Mutations at the interface of a minibinder with ErpA

Target, the iron-sulfur cluster insertion protein ErpA from Clostridia: MKNVTMSEDAYNEFKAFLDESKVEGYNIRINFAGQSCSGPAFNISVSEVKEDDVTEVINDITFIIEKNLIDQFGGFLVLSEQENEGKGLSLKPLIETESSCGSCGGGCH

Starting binder, 64 residues: RRYLIRFRLRDIRRARREIERLIREGYPFRYIVIDSDDEEAANRLYQELKEEFDFNPLFLIEPA

Structure prediction before any mutation:
């Protein structure tokens, strides 16, 4: 049962990023930033736990995710730069669906 | 360290232009921190950059 998965490299990079960002606490919410034709986009914010959230504690970081996102995307994977083909630390859903054009009533076509 | 840039979103046009300039110059940033109380606007900026530039840096939104 894991809502957030990351390798040791990914954790180290993520923690270093948070420290450089001078966050006041390691309570990190994963947000759905919109659906694109290349897939769903996610970002993070500093937040507090709300009523419909689930949490995942990894060492000293508490990830906060809406339950609906877990139900829809199965959880989240944090990739290190190396795991992300040198493109930097990344956040991806475990379940990638091809319903990216769901804003269309019957698909984009 | 050298790969992190920070913006206050109350100047979103400036933030957008600066990020685009850094991408064109090949600056190797991997992280962006946005100080904003308008999370929706910050999310939209991220989505637009990802669509237009194959932009992949991790985007952190902090309350202003």
């Amino acid at each position: 049962m894991k809502n957030v998965t990351m390798s040791e490299d990914a954790y180290n990079e993520f923690k270093a990023f948070l420290d450089e960002s001078k966050v006041e606490g390691y309570n990190i919410r994963i947000n759905f930033a919109g659906q694109s034709c290349s897939g769903p986009a996610f970002n993070i914010s500093v937040s507090e736990v709300k009523e419909d959230d689930v949490t995942e504690v990894i060492n000293d970081i508490t990830f906060i995710i809406e339950k609906n996102l877990i139900d829809q995307f199965g959880g989240f994977l944090v990739l290190s730069e190396q795991e992300n083909e040198g493109k930097g630390l990344s956040l991806k859903p475990l379940i990638e669906t091809e319903s990216s054009c769901g804003s269309c009533g019957g698909g984009c076509h | 360290r050298r790969y992190l840039i920070r913006f206050r979103l109350r100047d979103i046009r400036r933030a957008r232009r600066e990020i685009e300039r850094l991408i064109r110059e090949g600056y190797p940033f991997r992280y962006i921190v946005i100080d904003s109380d308008d999370e929706e606007a910050a999310n939209r900026l991220y989505q637009e950059l990802k669509e237009e530039f194959d932009f992949n840096p991790l985007f952190l939104i902090e309350p202003a």

Residues below are the binder's unless marked as the target's. At the site, binder strand 3 pairs with the backbone of target I44 and V46, while L58 and L60 cover a hydrophobic patch around target F17. Helix 2 lies against target A33, G34, S36 and N43. All structures and binding outcomes here come from computation, not measurement.

The N43D/K50E mutant is predicted to bind less tightly than the starting design. Originally, N43 hydrogen-bonds to target N43 and K50 grazes target A41. Added negative charge may suit this face poorly, but the mutant cannot be placed reliably.

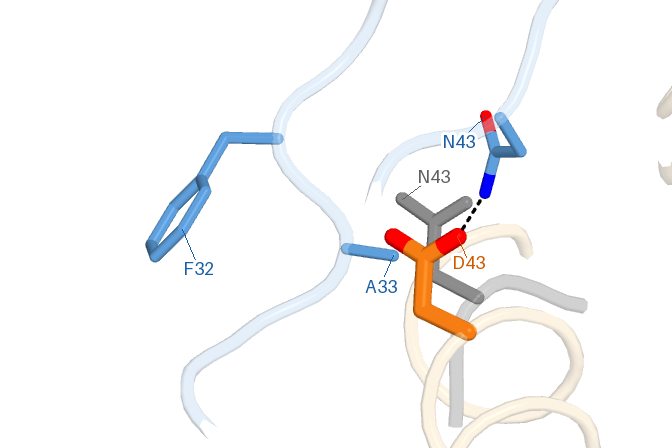
N43D, with the old side chain gray, the new one orange, and target F32, A33 and N43 blue. Each close-up shows one of several predicted models, with close polar atoms joined by dashes; a bond that most other predictions lack is treated as absent in the text.

Applied to the starting design, I32N/Q47F/E51R/L58F strongly disfavors predicted binding. L58 originally rests on target F14, F17, I44 and L89, where a rigid ring may fit badly. The new arrangement is uncertain, and the other mutations may also contribute.

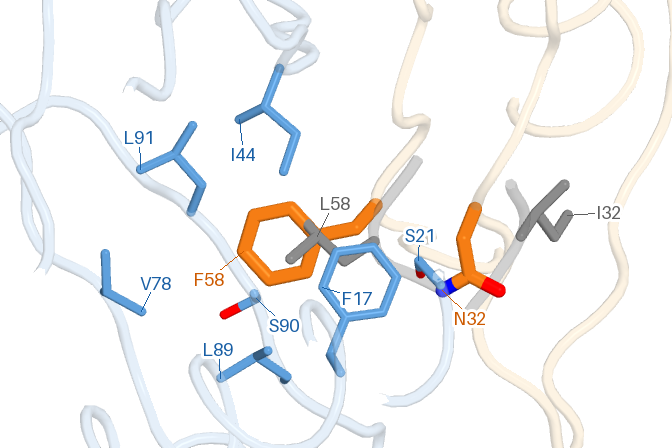
L58F and I32N, with target F17, I44 and L89.

Judged against the starting design, R30K/F59Y/L60V confers diminished predicted binding. R30 had a salt bridge with target E81, and L60 lay against target F17, I44 and S45. Shorter valine may cover less of that surface, though no dependable model shows this.

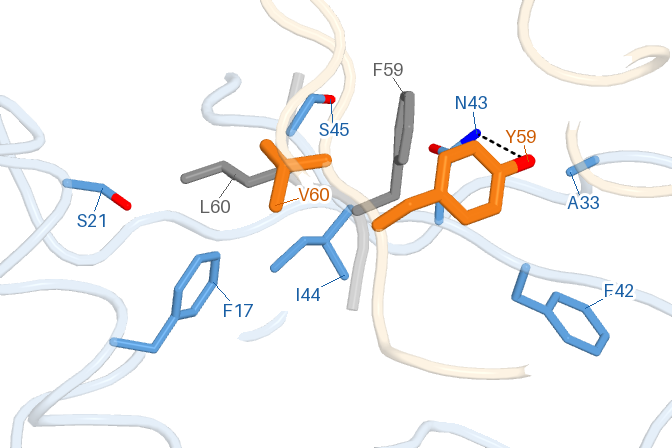
L60V and F59Y, with target F17, I44 and S45.

The L4M/E51D/L58G mutant is predicted to bind far less tightly than the starting design, and its contacts are unresolved. L4 had touched target F17 and E20, and E51 target S36. Glycine removes the L58 side chain from the hydrophobic patch and may also loosen strand 3.

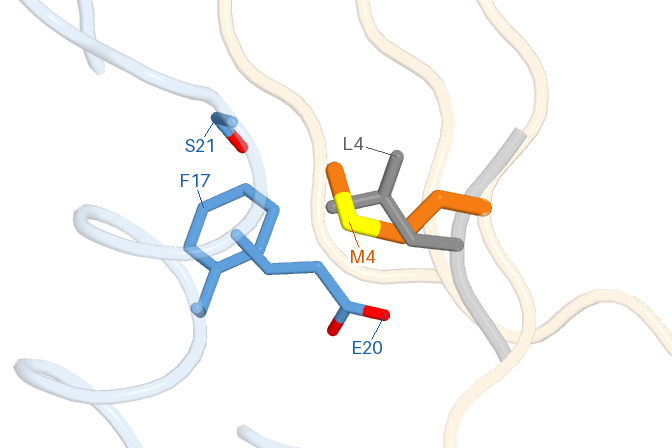
L4M, with target F17, E20 and S21.

Applied to the starting design, R1W/L60T/I61A strongly disfavors computed binding and leaves no credible placement. Threonine puts a hydroxyl where leucine met the patch, and alanine trims the side chain that lay on target S45. Either could weaken packing around the paired strands.

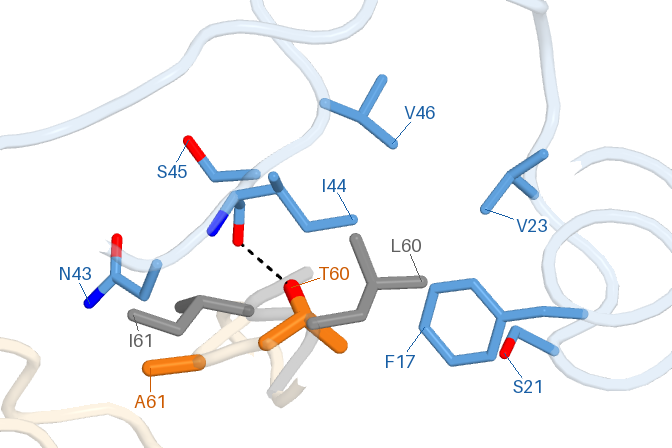
L60T and I61A, with target F17, I44, S45 and V46.

Judged against the starting design, Q47M/F59M confers improved predicted binding and becomes the best design so far. Q47 met only target G34, whereas flexible, nonpolar M47 spreads over target A33, G34, Q35, S36 and A41. M59 keeps the backbone bond to target I44, and E39 loses its bond to target N31. The contacts suggest M47 matters more, although it is not tested alone.

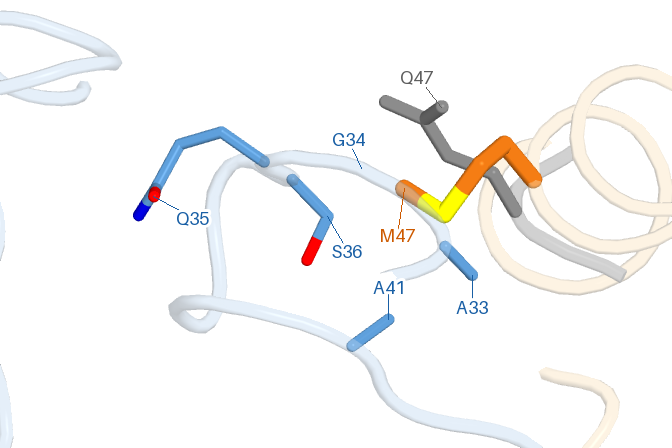
Q47M, with target A33, G34, Q35, S36 and A41.

The R2M/L4I/L58M/E62I mutant is predicted to bind more tightly than the best design so far and is kept. In the preceding model, L58 touches target F17 and L89; M58 also reaches target F14, I44 and S90. Positions 2 and 4, unengaged in that model, now meet target F17 and E20, while position 62 stays marginal. Together the mutations plausibly bury more of the patch.

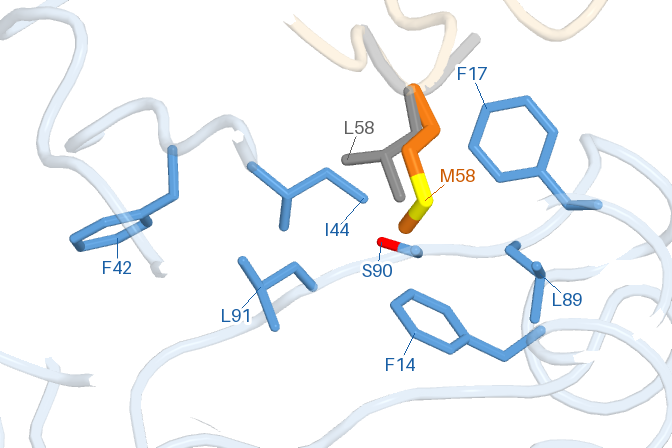
L58M, with target F14, F17, I44, L89 and S90.

Applied to the best design so far, M2K/Y31L/L60M disfavors modelled binding. K2 gives up packing on target A16 and F17, L31 loses tyrosine's packing and hydrogen bond with target L89, and M60 shifts from target F17 toward target L18 and V23. A less covered patch may explain the decline.

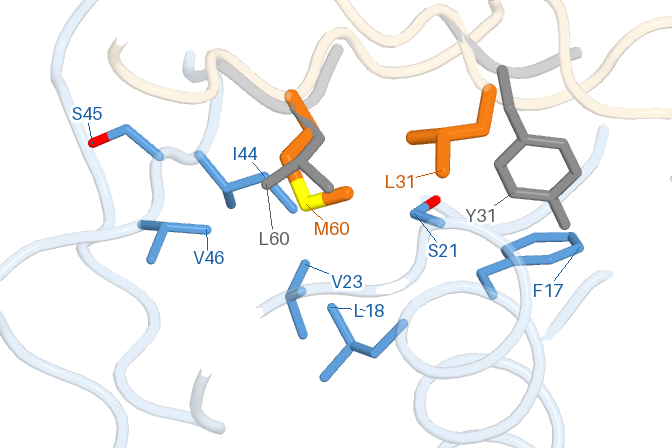
L60M and Y31L, with target F17, L18, V23 and I44.

Judged against the best design so far, M2F/V33A/M58Q/L60F confers greatly diminished predicted binding. Every replaced residue had touched target F17. No trustworthy complex emerges, but changing size and polarity around that ring probably spoils the fit.

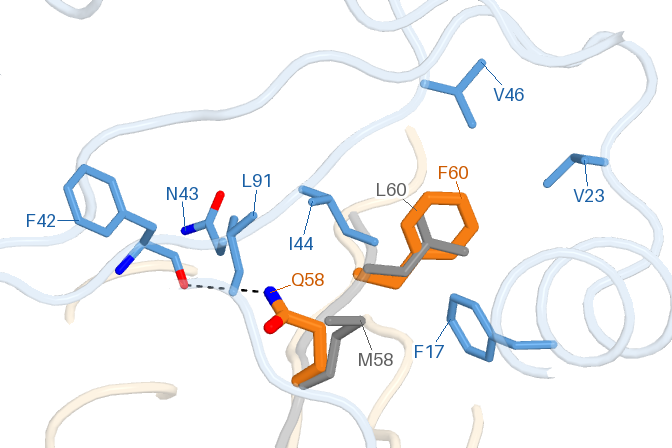
L60F and M58Q, with target F17, I44 and L91.

The I4K/R6V/L60Y/I61Y mutant is expected to bind far less tightly than the best design so far. Lysine brings charge where I4 met target F17, valine cannot reproduce the R6 bond to the target S21 backbone, and tyrosines may crowd the paired strands. These are inferences, as the new geometry is uncertain.

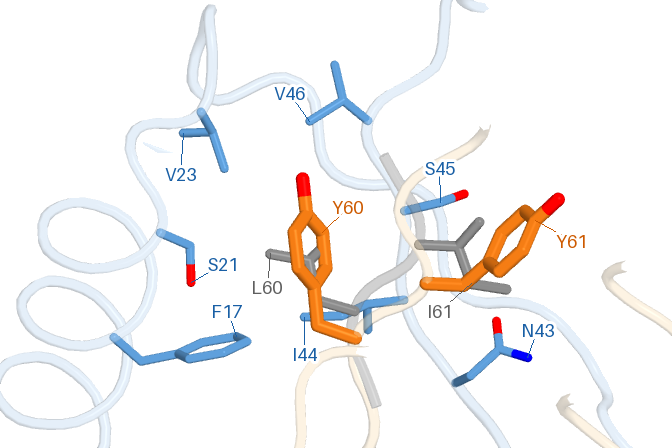
L60Y and I61Y, with target F17, I44, S45 and V46.

Applied to the best design so far, R30N/K50R favors predicted binding and is carried forward. K50 simply lay against target S36 and A41, whereas R50 hydrogen-bonds to target S36 and S38. Arginine's array of donors seems suited to this oxygen-rich loop. The accompanying N30 stays on target G88 but leaves target K87.

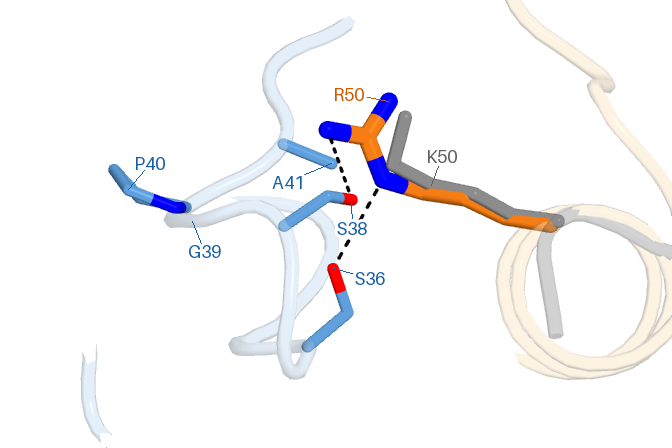
K50R, with target S36, S38 and A41.

Judged against the best design so far, E39V/Y46M confers essentially no change in predicted binding and is set aside. Y46 only brushed target A41, while M46 settles on target F42 and N43. V39 loses glutamate's hydrogen bond to target S45, so gain and loss may cancel, or both may be small.

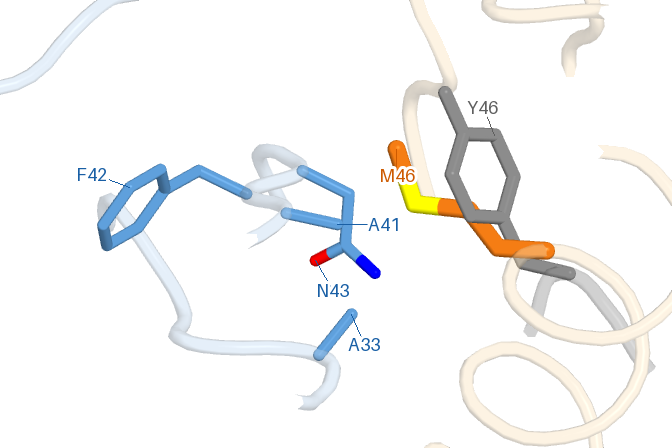
Y46M, with target A41, F42 and N43.

The R6V/V33S/L60V/I62M mutant is predicted to bind less tightly than the best design so far. V6 and M62 gain packing, but the bond to the target S21 backbone disappears, S33 and M2 leave target F17, and V60 no longer reaches target S45. The new contacts apparently fail to compensate.

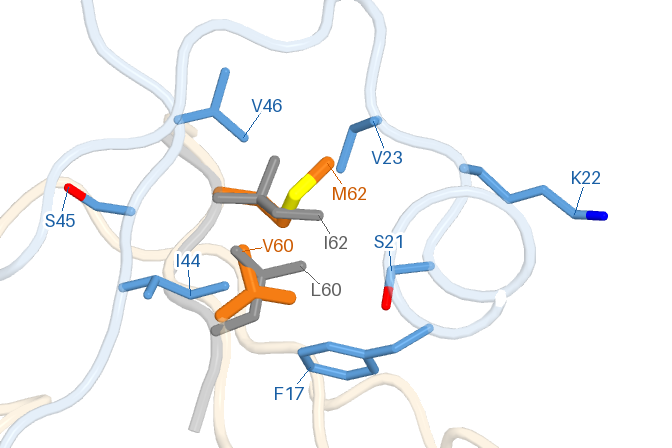
L60V and I62M, with target F17, V23, I44 and V46.

Applied to the best design so far, S36T/Y46M/D54G is computed to be about neutral and is not kept. Positions 36 and 54 make no steady target contact before or after. M46 again meets target F42 and N43, while E39, although unchanged, loses its bond to target S45.

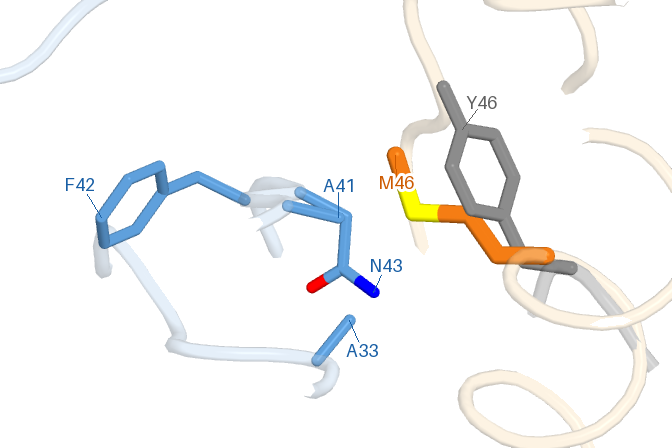
Y46M, with target A33, A41, F42 and N43.

Judged against the best design so far, R1S/N43S/Y46M confers improved predicted binding and is retained. S43 preserves asparagine's packing on target A33 and bond to target N43, M46 adds the packing seen before, and S1 drops a faint contact with target E81. Since earlier mutants containing Y46M were neutral, the gain may depend on the serines or the combination.

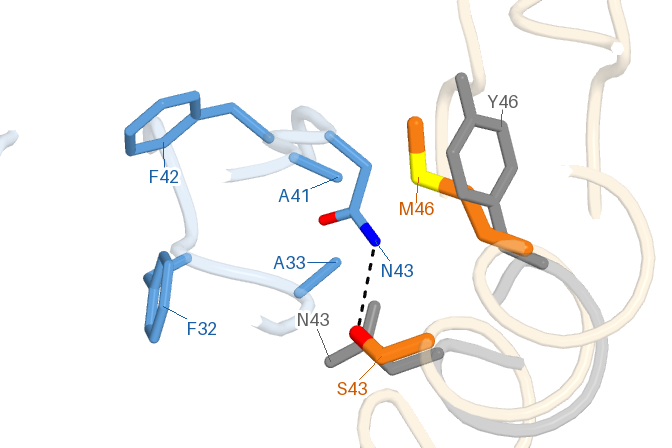
N43S and Y46M, with target A33, F42 and N43.

The E25R/S36T/E39V mutant is predicted to bind more tightly than the best design so far and replaces it. V39 trades a hydrogen bond with target S45 for packing on target N31, while positions 25 and 36 remain off the interface. Elsewhere, N30 gains a bond to the target L89 backbone and I61 meets target N43. The contacts do not reveal which mutation is responsible.

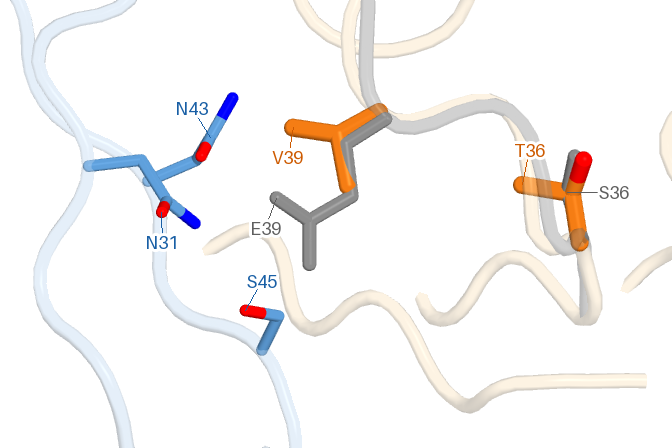
E39V and S36T, with target N31, N43 and S45.

Applied to the best design so far, I4V/Y31I/S43D strongly disfavors modelled binding. Shortening I4 loses target F17 and E20, and replacing Y31 loses target L89. D43 keeps serine's contacts, although nearby M46 leaves target N43. Reduced packing, the added charge or both may be responsible.

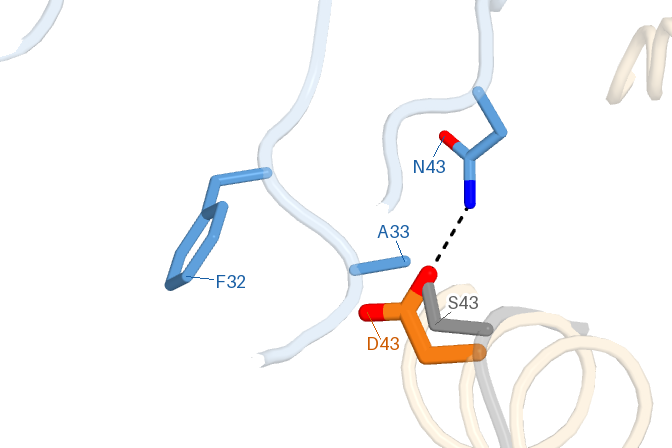
S43D, with target F32, A33 and N43.

Judged against the best design so far, M2L/I4H confers diminished predicted binding. M2 and I4 both covered target F17 and E20, but L2 merely skims target E81 and H4 target E20. The N-terminal loop appears to lose its hold on the target helix.

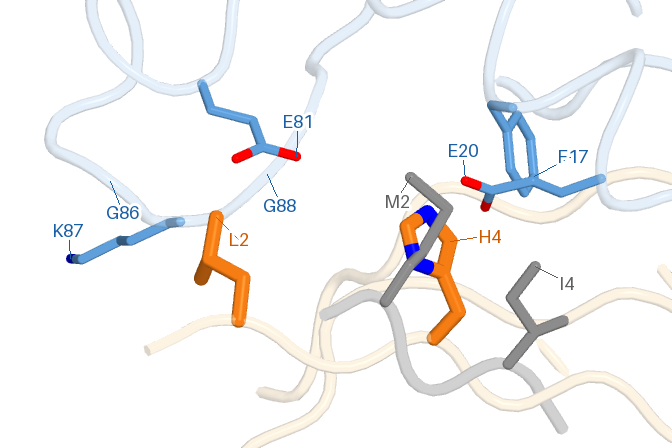
M2L and I4H, with the old binder laid onto the new pose and target F17, E20 and E81 shown.

The best design overall is the one produced by E25R/S36T/E39V. It carries R1S/R2M/L4I/E25R/R30N/S36T/E39V/N43S/Y46M/Q47M/K50R/L58M/F59M/E62I and is predicted to bind far better than the starting design, with a confidently modelled interface.

Final sequence: SMYIIRFRLRDIRRARREIERLIRRGYPFNYIVIDTDDVEAASRLMMELREEFDFNPMMLIIPA

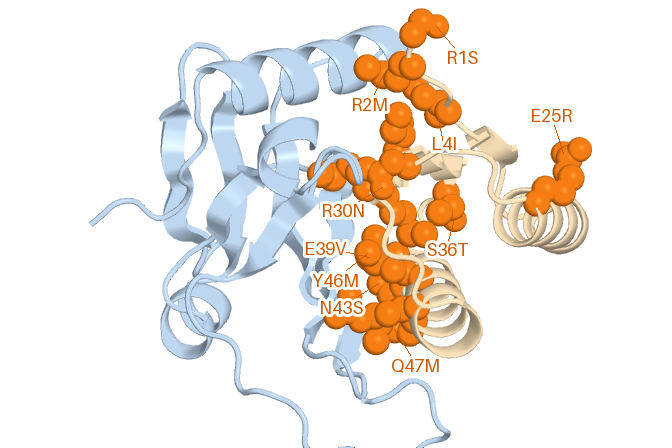
The final complex, with the target pale blue, the binder pale orange, and side chains that differ from the start as orange spheres.

The predictions favor a binder that pairs the backbone of positions 59 and 61 with target I44 and V46 and surrounds target F17 with hydrophobic side chains. That cover comes from flexible methionines at 2 and 58, isoleucine at 4, tyrosine at 31, valine at 33 and leucine at 60, with R6 bonding to the target S21 backbone alongside. On helix 2, they favor a neutral hydrogen-bonding residue at 43, methionine at 47 across target A33 to S36, and arginine at 50 for the loop from target S36 to P40. V39 and M46 fit, though their benefit seems to depend on context.

The predictions argue against shrinking the side chains around target F17 or making them polar, against aromatic rings at 58, 60 and 61, and against acidic residues at 43 and 50. Every mutant that replaces L60 fares worse. Because all mutations come in groups, these preferences are inferred from combinations.